Biochemist: The target is UPF0235 protein DCY98_01505, from unclassified Nitrospinota: MVLNLKEDKNGVVFTVKVQPRSSKNEICGIYGDAVKIKLTSPPVEGEANESLINFLSKSLNICKGQIEIIGGHKSKNKLIKMRGVKRERIEECLKQ

The starting nanobody, numbered sequentially along its chain, is: EVQLVESGGGLVQAGGSLRLSCVASGITLSGSLNAWYRQPPGNERDWVATIDDVRTKYADSVKGRFTVSRDNAKNTLYLQMNSLEPEDTATYYCWDVDNSIWGQGTLVTVSS

The two are predicted to dock like this:
């Protein structure tokens, strides 16, 4: 499956599938049309969302203010918008 | 069979309005993450709007002009498009993210 990632001049939009209550935070790769991410946080909306933003900020070495959850706030499937990020940056992190 | 079917596209003059519909079969839109995307001629699909049980979000290029909504009784997602511009010309697709289902698209052409 190909990642549903859209890049414009200001950043990227893509889907993340979150697996909470994992043993570690981890980018697991492409799962369907989304990036699968394991988080240690419980599945409580605020904690999972904050943990996701923190993890992405550290993984991509970008500021938290560049990351927005634009849909799926109560869902394990989340649509993420990142400002100032290129498609290649996301794809490089997935190849690890 | 599971499917999403868009309708309501057509030719409209700049400044005009259209309302797009996306009727779901075989899945329930309520409680799901839904989105509208559009594909301008010769380009990739662009995110337009997102709706879930919590809130709606819009791309900067459409804020204030487009409104996403859904009617749970009709199992239908809507996109109200006002103050249309030629740059809004595209094939518009609805997407149910949780079920990974795309519609077939409806063409919107905005003329000067």
């Amino acid at each position: 499956m190909v990642l549903n990632l859209k890049e414009d001049k200001n950043g990227v939009v893509f889907t993340v599938k979150v697996q909470p209550r994992s043993s570690k935070n981890e980018i697991c790769g492409i799962y369907g049309d989304a990036v699968k991410i394991k988080l240690t946080s419980p599945p409580v909306e605020g904690e999972a969302n904050e943990s996701l933003i923190n993890f992405l900020s550290k993984s991509l070495n970008i500021c938290k203010g560049q990351i927005e959850i634009i849909g799926g706030h109560k869902s394990k499937n989340k649509l993420i918008k990142m400002r100032g990020v290129k498609r290649e940056r996301i794809e490089e992190c997935l190849k690890q | 069979e599971v499917q999403l079917v868009e309708s309501g596209g057509g030719l409209v003059q700049a400044g005009g309005s259209l309302r797009l519909s996306c009727v779901a079969s075989g899945i329930t839109l309520s409680g799901s993450l839904n989105a509208w995307y559009r594909q301008p001629p010769g380009n990739e699909r662009d995110w337009v709007a997102t709706i879930d049980d919590v809130r709606t979000k819009y791309a900067d290029s459409v804020k204030g002009r487009f409104t996403v909504s859904r009617d749970n009784a009709k199992n239908t997602l809507y996109l109200q498009m006002n103050s249309l511009e030629p740059e809004d010309t595209a094939t518009y697709y609805c997407w149910d993210v949780d079920n990974s289902i795309w519609g077939q698209g409806t063409l919107v052409t905005v003329s000067s």

Structural biologist: Every structure and binding outcome here is computed rather than measured.

Biochemist: The first candidate combines Leu33Phe, Thr50Leu and Val54Thr. The binder's Leu33, in CDR1, lies against target Gly71 and Gly72, while Thr50 and Val54, in CDR2, touch Ile70 and Lys74 respectively. What happens to binding?

Structural biologist: It likely drops sharply. No reliable complex emerges, and the three mutations can't be judged separately. We keep the starting design.

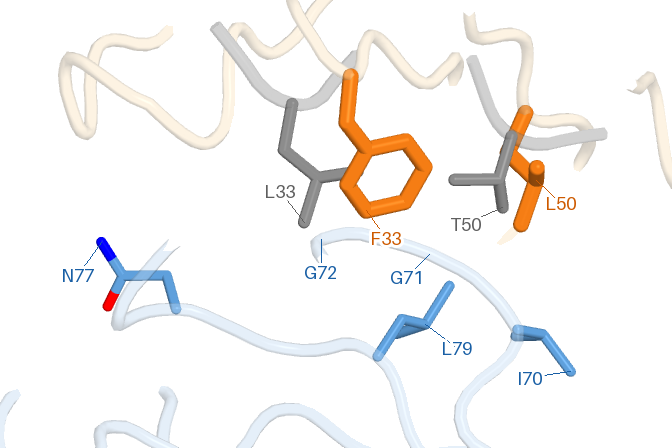
Leu33Phe and Thr50Leu near target Ile70, Gly71 and Gly72, with old side chains gray, new ones orange and target residues blue. Each close-up shows one of several predicted models, with close polar atoms joined by dashes; the text follows the consensus of the predictions, so the two can differ.

Biochemist: Next come Thr50Val, Asp52Glu and Val97Asn. Thr50 touches target Ile70, Asp52 in CDR2 hydrogen-bonds to the backbone of Gly72 and His73, and Val97 in CDR3 grazes Thr15 and Asn77. How favourable is binding now?

Structural biologist: Far less, by prediction, with no trustworthy pose. Glutamate's extra length could misplace those backbone bonds, but it isn't isolated here.

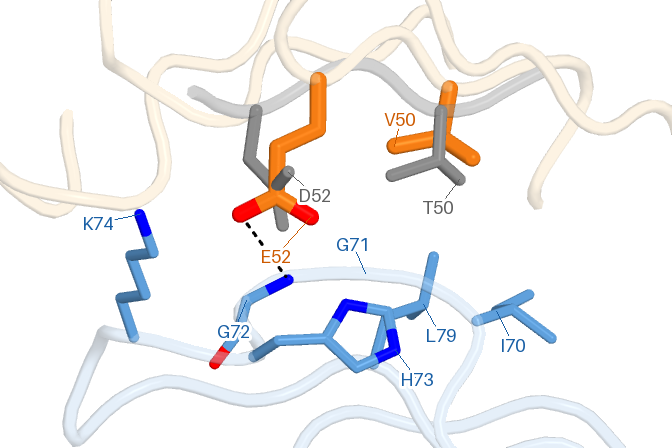
Asp52Glu and Thr50Val near target Ile70, Gly72 and His73.

Biochemist: Asp98, in CDR3, hydrogen-bonds to target Ser75 and Asn77. Where does Asp98Val stand against the running best?

Structural biologist: Behind it in predicted binding. Valine only brushes Asn77 and has no polar side chain for those bonds. New packing, of binder Leu33 on target Lys78 and binder Trp95 on Leu79, apparently can't compensate.

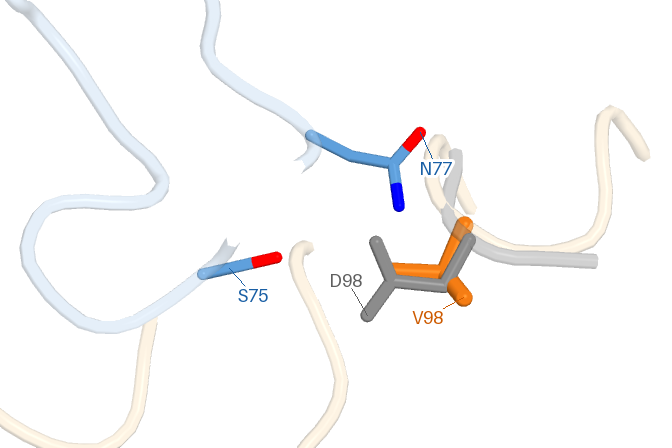
Asp98Val beside target Ser75 and Asn77.

Biochemist: Trp95, in CDR3, rests on target Asn4. What is the net effect of Trp95Asn?

Structural biologist: Essentially none is predicted. Asparagine makes no lasting target contact, which suggests the ring contributes little here. The running best keeps Trp95.

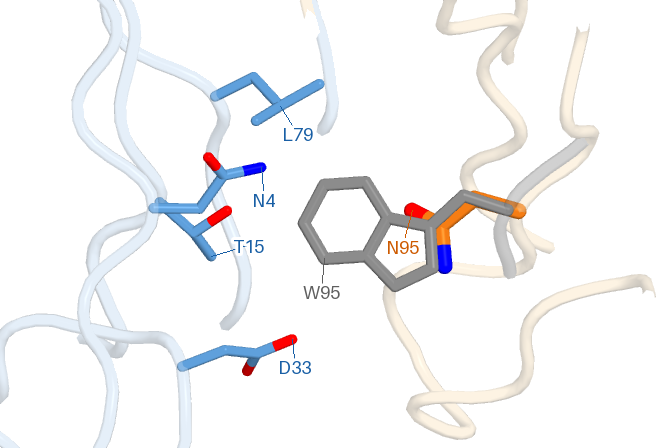
Trp95Asn with target Asn4, Thr15, Asp33 and Leu79.

Biochemist: Would you expect Thr50Gln, at the contact with target Ile70, to loosen the hold?

Structural biologist: Yes, the predicted hold is much looser, and the binder finds no convincing position. Glutamine is probably too long for this hydrophobic spot.

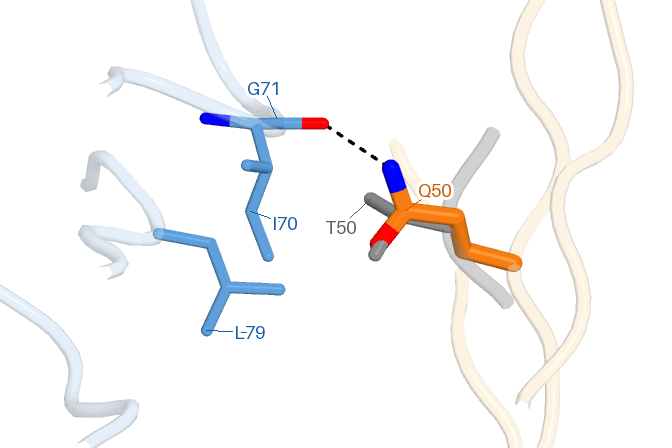
Thr50Gln near target Ile70, Gly71 and Leu79.

Biochemist: What happens when Asp52Ser changes the residue bonded to the target backbone at Gly72 and His73?

Structural biologist: Binding likely falls steeply, with no dependable pose. Serine is shorter and uncharged, so it may not reproduce the carboxylate's hydrogen bonds.

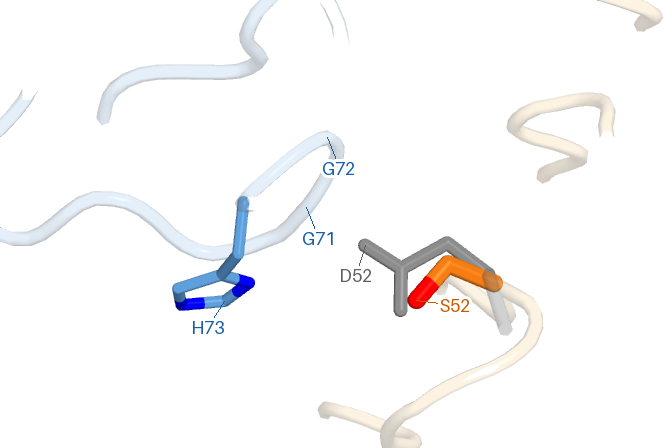
Asp52Ser, laid onto the earlier design's pose, by target Gly71, Gly72 and His73.

Biochemist: Take Asp52Glu, Asp98Glu and Ser100Pro together. The aspartates bond to the target's Gly72–His73 backbone and to Ser75 and Asn77, while Ser100 in CDR3 skims target Asp33. How is favourability affected?

Structural biologist: It goes far down in the prediction, and the placement is unreliable. Both charges survive, hinting that geometry matters, though proline could also distort the loop.

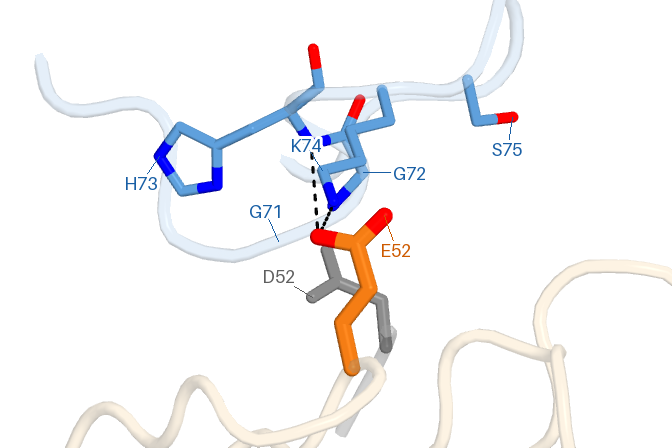
Asp52Glu beside the target stretch from Gly71 to Ser75.

Biochemist: Where does Asp52His stand, with a ring replacing the carboxylate that bonds to target Gly72 and His73?

Structural biologist: Far behind the running best, as modelled, with no credible complex. A bulkier, mostly neutral group seems a poor substitute against this backbone.

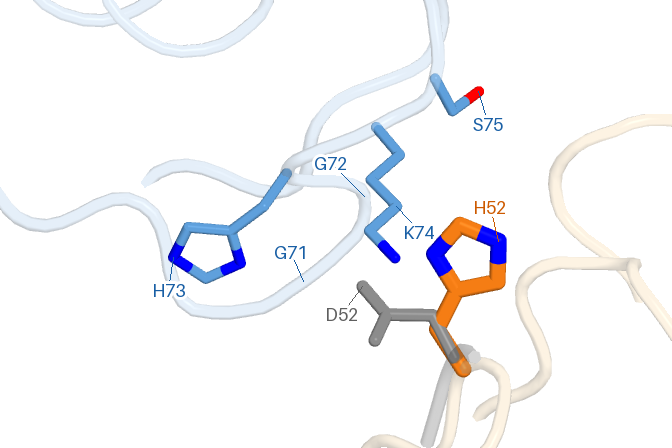
Asp52His near target Gly72, His73 and Lys74.

Biochemist: Now Leu33Phe, Lys57Asn and Ser100Asp. Leu33 covers target Gly71 and Gly72, Lys57 in CDR2 forms a salt bridge with Glu68 and touches Ile70, and Ser100 grazes target Asp33. What is the net effect?

Structural biologist: No real predicted change, so the starting design stays. Phe33 keeps the glycines and reaches target Asn77, Lys78 and Leu79. Asn57 hydrogen-bonds to Glu68 and still touches Ile70, while Asp100 has no stable partner. Binder Thr50 swaps packing on Ile70 for a bond to its backbone, and binder Asp60 pairs with target Lys81 and Arg83. Gains and losses may cancel.

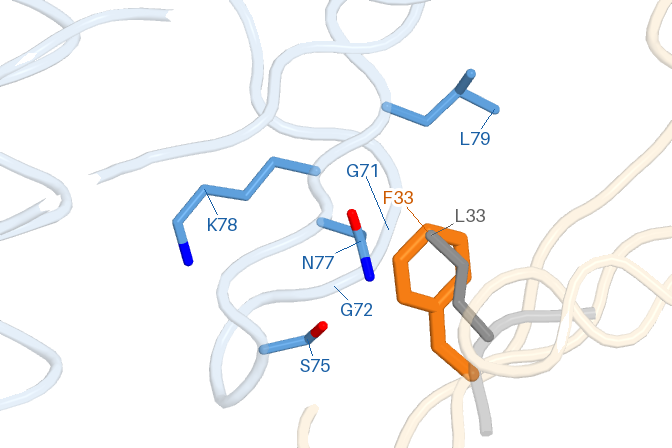
Leu33Phe with target Gly71, Gly72, Asn77, Lys78 and Leu79.

Biochemist: Would Lys57Val, at the residue contacting target Glu68 and Ile70, loosen the hold?

Structural biologist: No, it is predicted to tighten it, and this becomes the running best. Valine gives up the salt bridge but stays on Ile70. In the framework, binder Asp60 gains a backbone hydrogen bond with target Asn10, while binder Asp46 approaches the like-charged target Asp8. Compact hydrophobic packing may suit Ile70, though the contacts don't fully explain the gain.

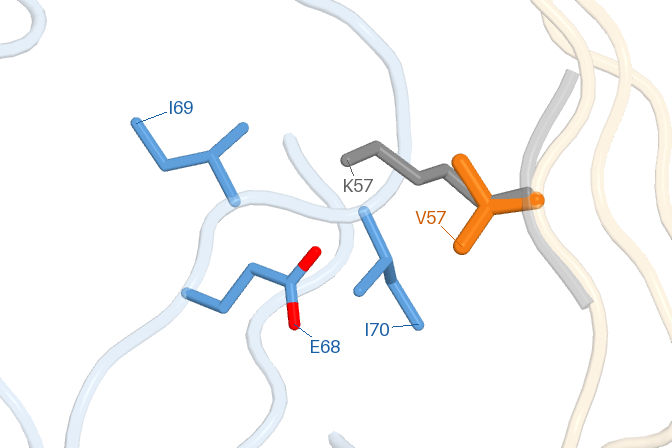
Lys57Val beside target Glu68, Ile69 and Ile70.

Biochemist: Val57 now sits on target Ile70. What happens with Val57Met?

Structural biologist: Binding likely goes down, so valine stays. Methionine touches Glu68, Ile70 and His73, and some contacts appear elsewhere, but binder Asp46 loses its salt bridge to target Lys6 and binder Leu33 leaves Leu79. The binder may be shifting to a poorer fit.

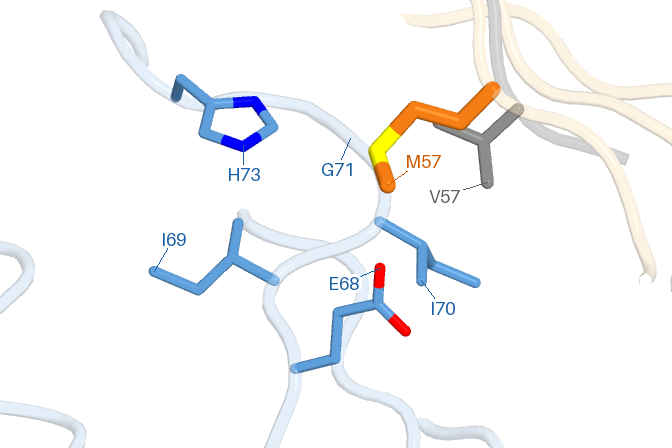
Val57Met near target Glu68, Ile70 and His73.

Biochemist: How does Asp52Leu, at the hydrogen bonds to target Gly72 and His73, affect favourability?

Structural biologist: Computed favourability plunges, and no pose is dependable. Leucine roughly shares aspartate's shape but offers nothing to polar backbone groups, which probably explains it.

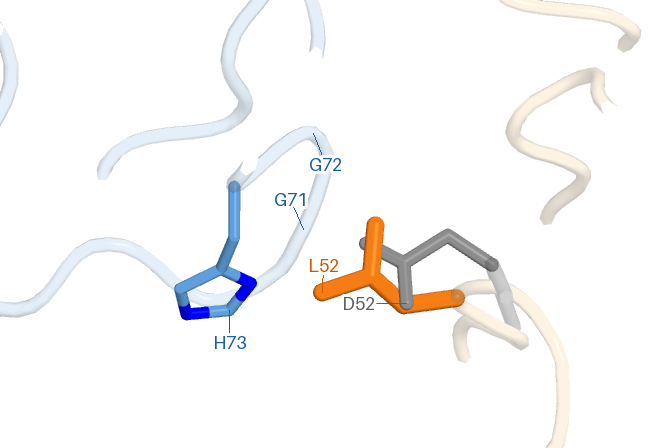
Asp52Leu, laid onto the earlier design's pose, by target Gly71, Gly72 and His73.

Biochemist: Thr50 lies against target Ile70. Where does Thr50Leu alone stand?

Structural biologist: Far behind the running best in predicted binding, without a reliable complex. Hydrophobicity evidently isn't enough; as with glutamine, I suspect too little room.

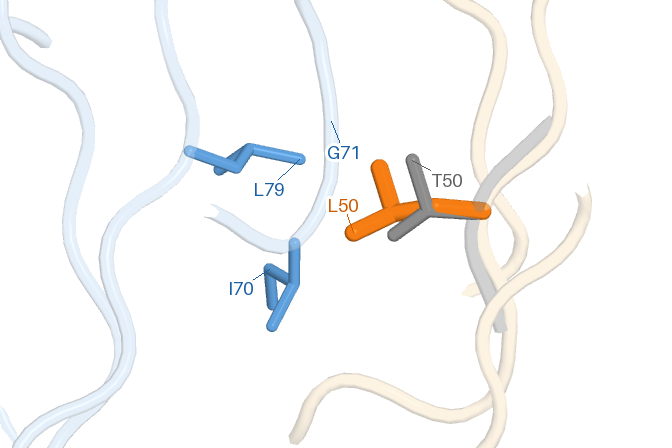
Thr50Leu, laid onto the earlier design's pose, near target Ile70, Gly71 and Leu79.

Biochemist: Consider Thr50Val, Val54Glu and Val57Lys. Thr50 and Val57 both touch target Ile70, and Val54 now lies on His73 and Lys74. What is the net effect?

Structural biologist: A predicted gain, and all three carry forward. Val50 packs against Ile70 and Leu79, Glu54 forms a salt bridge with Lys74, and Lys57 again pairs with Glu68 while touching Ile70. Binder Trp47, Trp95 and Val97 add packing on target Leu79, Thr15 and Asn77 respectively, although Asp52 loses its His73 bond and Leu33 leaves Leu79. A threonine-sized hydrophobe flanked by complementary charges plausibly helps, but no single mutation can take the credit.

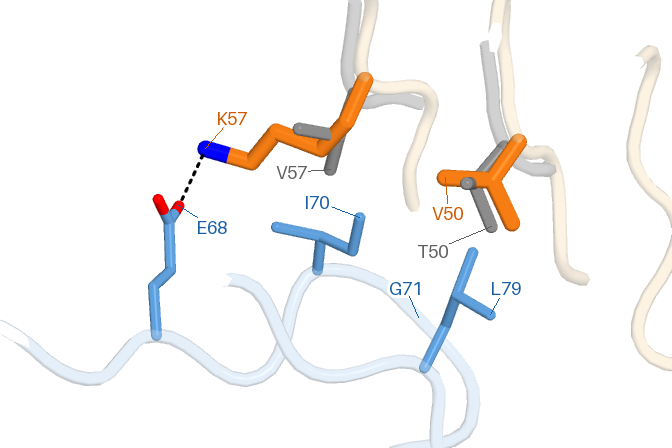
Thr50Val and Val57Lys with target Glu68, Ile70 and Leu79.

Biochemist: Val50 nestles against target Ile70 and Leu79. Would you expect Val50Leu to loosen the hold?

Structural biologist: Yes, greatly, according to the prediction. Leucine keeps both contacts and adds Gly71, and binder Trp47 reaches target Lys6, but binder Leu33 comes off Gly72. The larger side chain may wedge the surfaces apart.

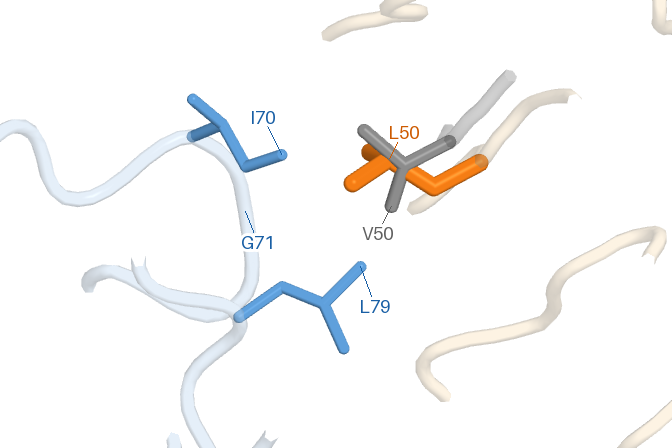
Val50Leu against target Ile70, Gly71 and Leu79.

Biochemist: What happens with Leu33Met, at the contact with target Gly71 and Gly72?

Structural biologist: Binding likely stays put, so leucine remains. Methionine extends from the glycines to Lys78 and Leu79, and binder Asp52 touches Gly71 and regains its His73 bond. However, Glu54 loses its bridge to target Lys74 and Val97 leaves Asn77, perhaps an even trade.

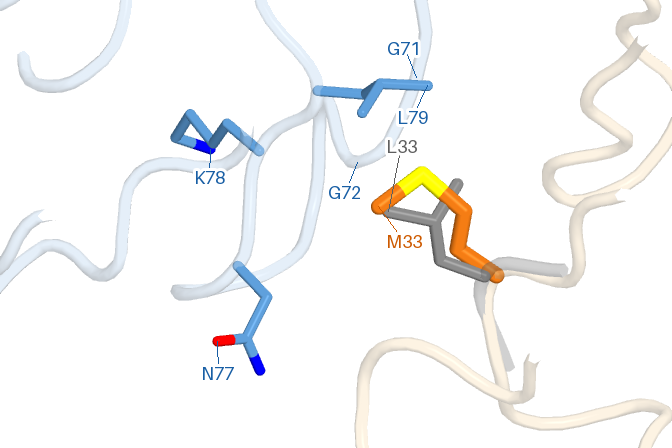
Leu33Met with target Gly71, Gly72, Lys78 and Leu79.

Biochemist: Next are Val50Tyr, Glu54Asp and Ala59Thr. Val50 touches target Ile70 and Leu79, Glu54 pairs with Lys74, and Ala59 in CDR2 has no regular partner. How is favourability affected?

Structural biologist: It is predicted to fall a long way, with no credible pose. Tyrosine's bulk is my suspect, given leucine and glutamine there, but the other mutations could contribute.

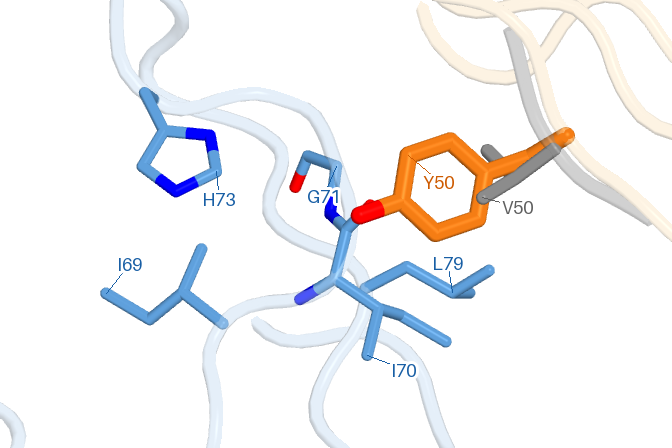
Val50Tyr, laid onto the earlier design's pose, near target Ile70, Gly71 and Leu79.

Biochemist: Val97 rests on target Asn77. Where does Val97Ile stand?

Structural biologist: Ahead in predicted binding, making it the running best. Isoleucine still packs on Asn77, while binder Trp95 loses contact with target Thr15. The extra carbon may fill space better, but the contacts alone don't account for the improvement.

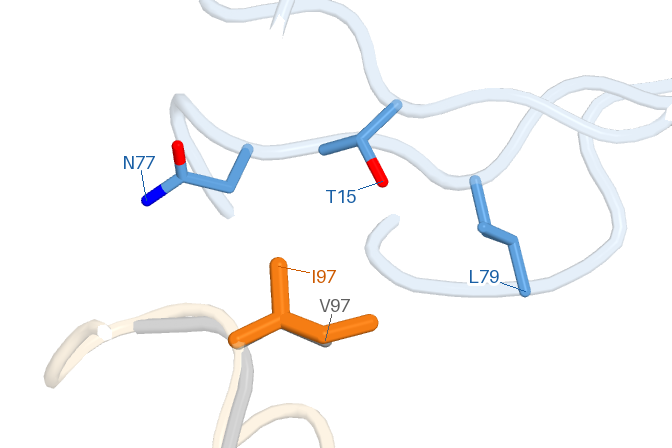
Val97Ile near target Thr15, Asn77 and Leu79.

Biochemist: In this design, Asp52 bonds only to the backbone of target Gly72. What is the net effect of Asp52His here?

Structural biologist: A predicted loss, milder than before, so aspartate stays. Histidine keeps the bond and packs on Gly72, and binder Leu33 reaches Asn77. But binder Glu54 separates from target Lys74, and also from the like-charged Glu45. The ring may displace that part of CDR2.

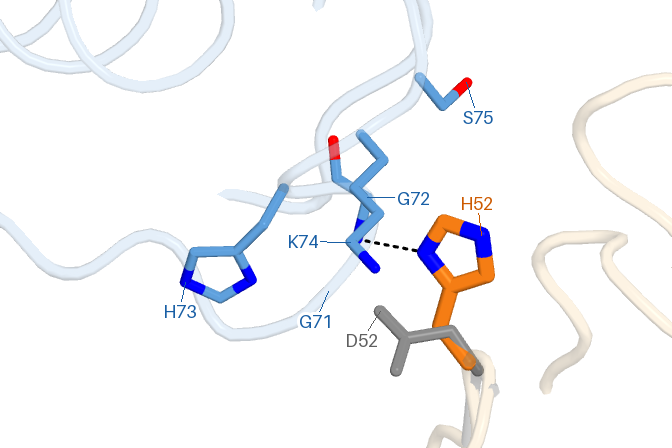
Asp52His beside target Gly72, His73 and Lys74.

Biochemist: Which design is best overall?

Structural biologist: The one carrying Thr50Val, Val54Glu and Val97Ile, with Lys57 restored. It has a confidently modelled interface and far better predicted binding than the start. Its sequence is: EVQLVESGGGLVQAGGSLRLSCVASGITLSGSLNAWYRQPPGNERDWVAVIDDERTKYADSVKGRFTVSRDNAKNTLYLQMNSLEPEDTATYYCWDIDNSIWGQGTLVTVSS

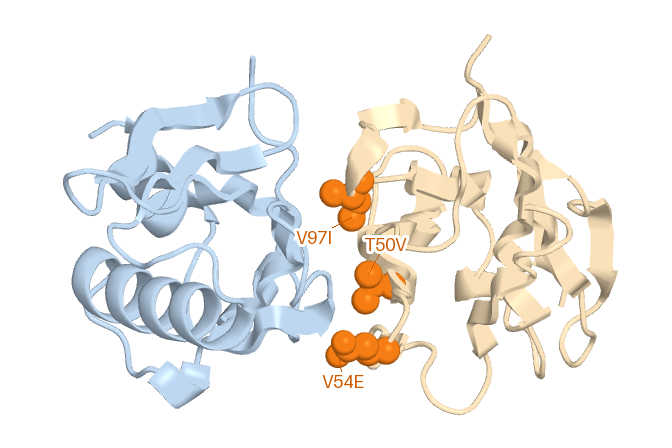
The whole final complex, with the target pale blue, the binder pale orange and side chains that differ from the start as orange spheres.

Biochemist: What does this target want from a binder?

Structural biologist: The predictions favour a close fit along the target's Ile70 to Leu79 stretch. Binder position 50 suits a small, beta-branched residue, with valine joining Trp47 against target Ile70 and Leu79. Aspartate is preferred at 52, for the Gly72 backbone, and at 98, for Ser75 and Asn77. Isoleucine beats valine at 97, also against Asn77.

Around that core, the binder's Glu54, Lys57, Asp46, Asp60 and Glu44 pair with target Lys74, Glu68, Lys6, Arg83 and Arg87 respectively. Not every bridge is essential, since valine also serves at 57. Position 33 appears to accept several sizeable hydrophobes over the target's glycines, and position 95 seems forgiving.

The predictions argue against longer side chains at 50, replacing Asp52, valine at 98 and methionine at 57. Touching more of this target doesn't by itself improve predicted binding.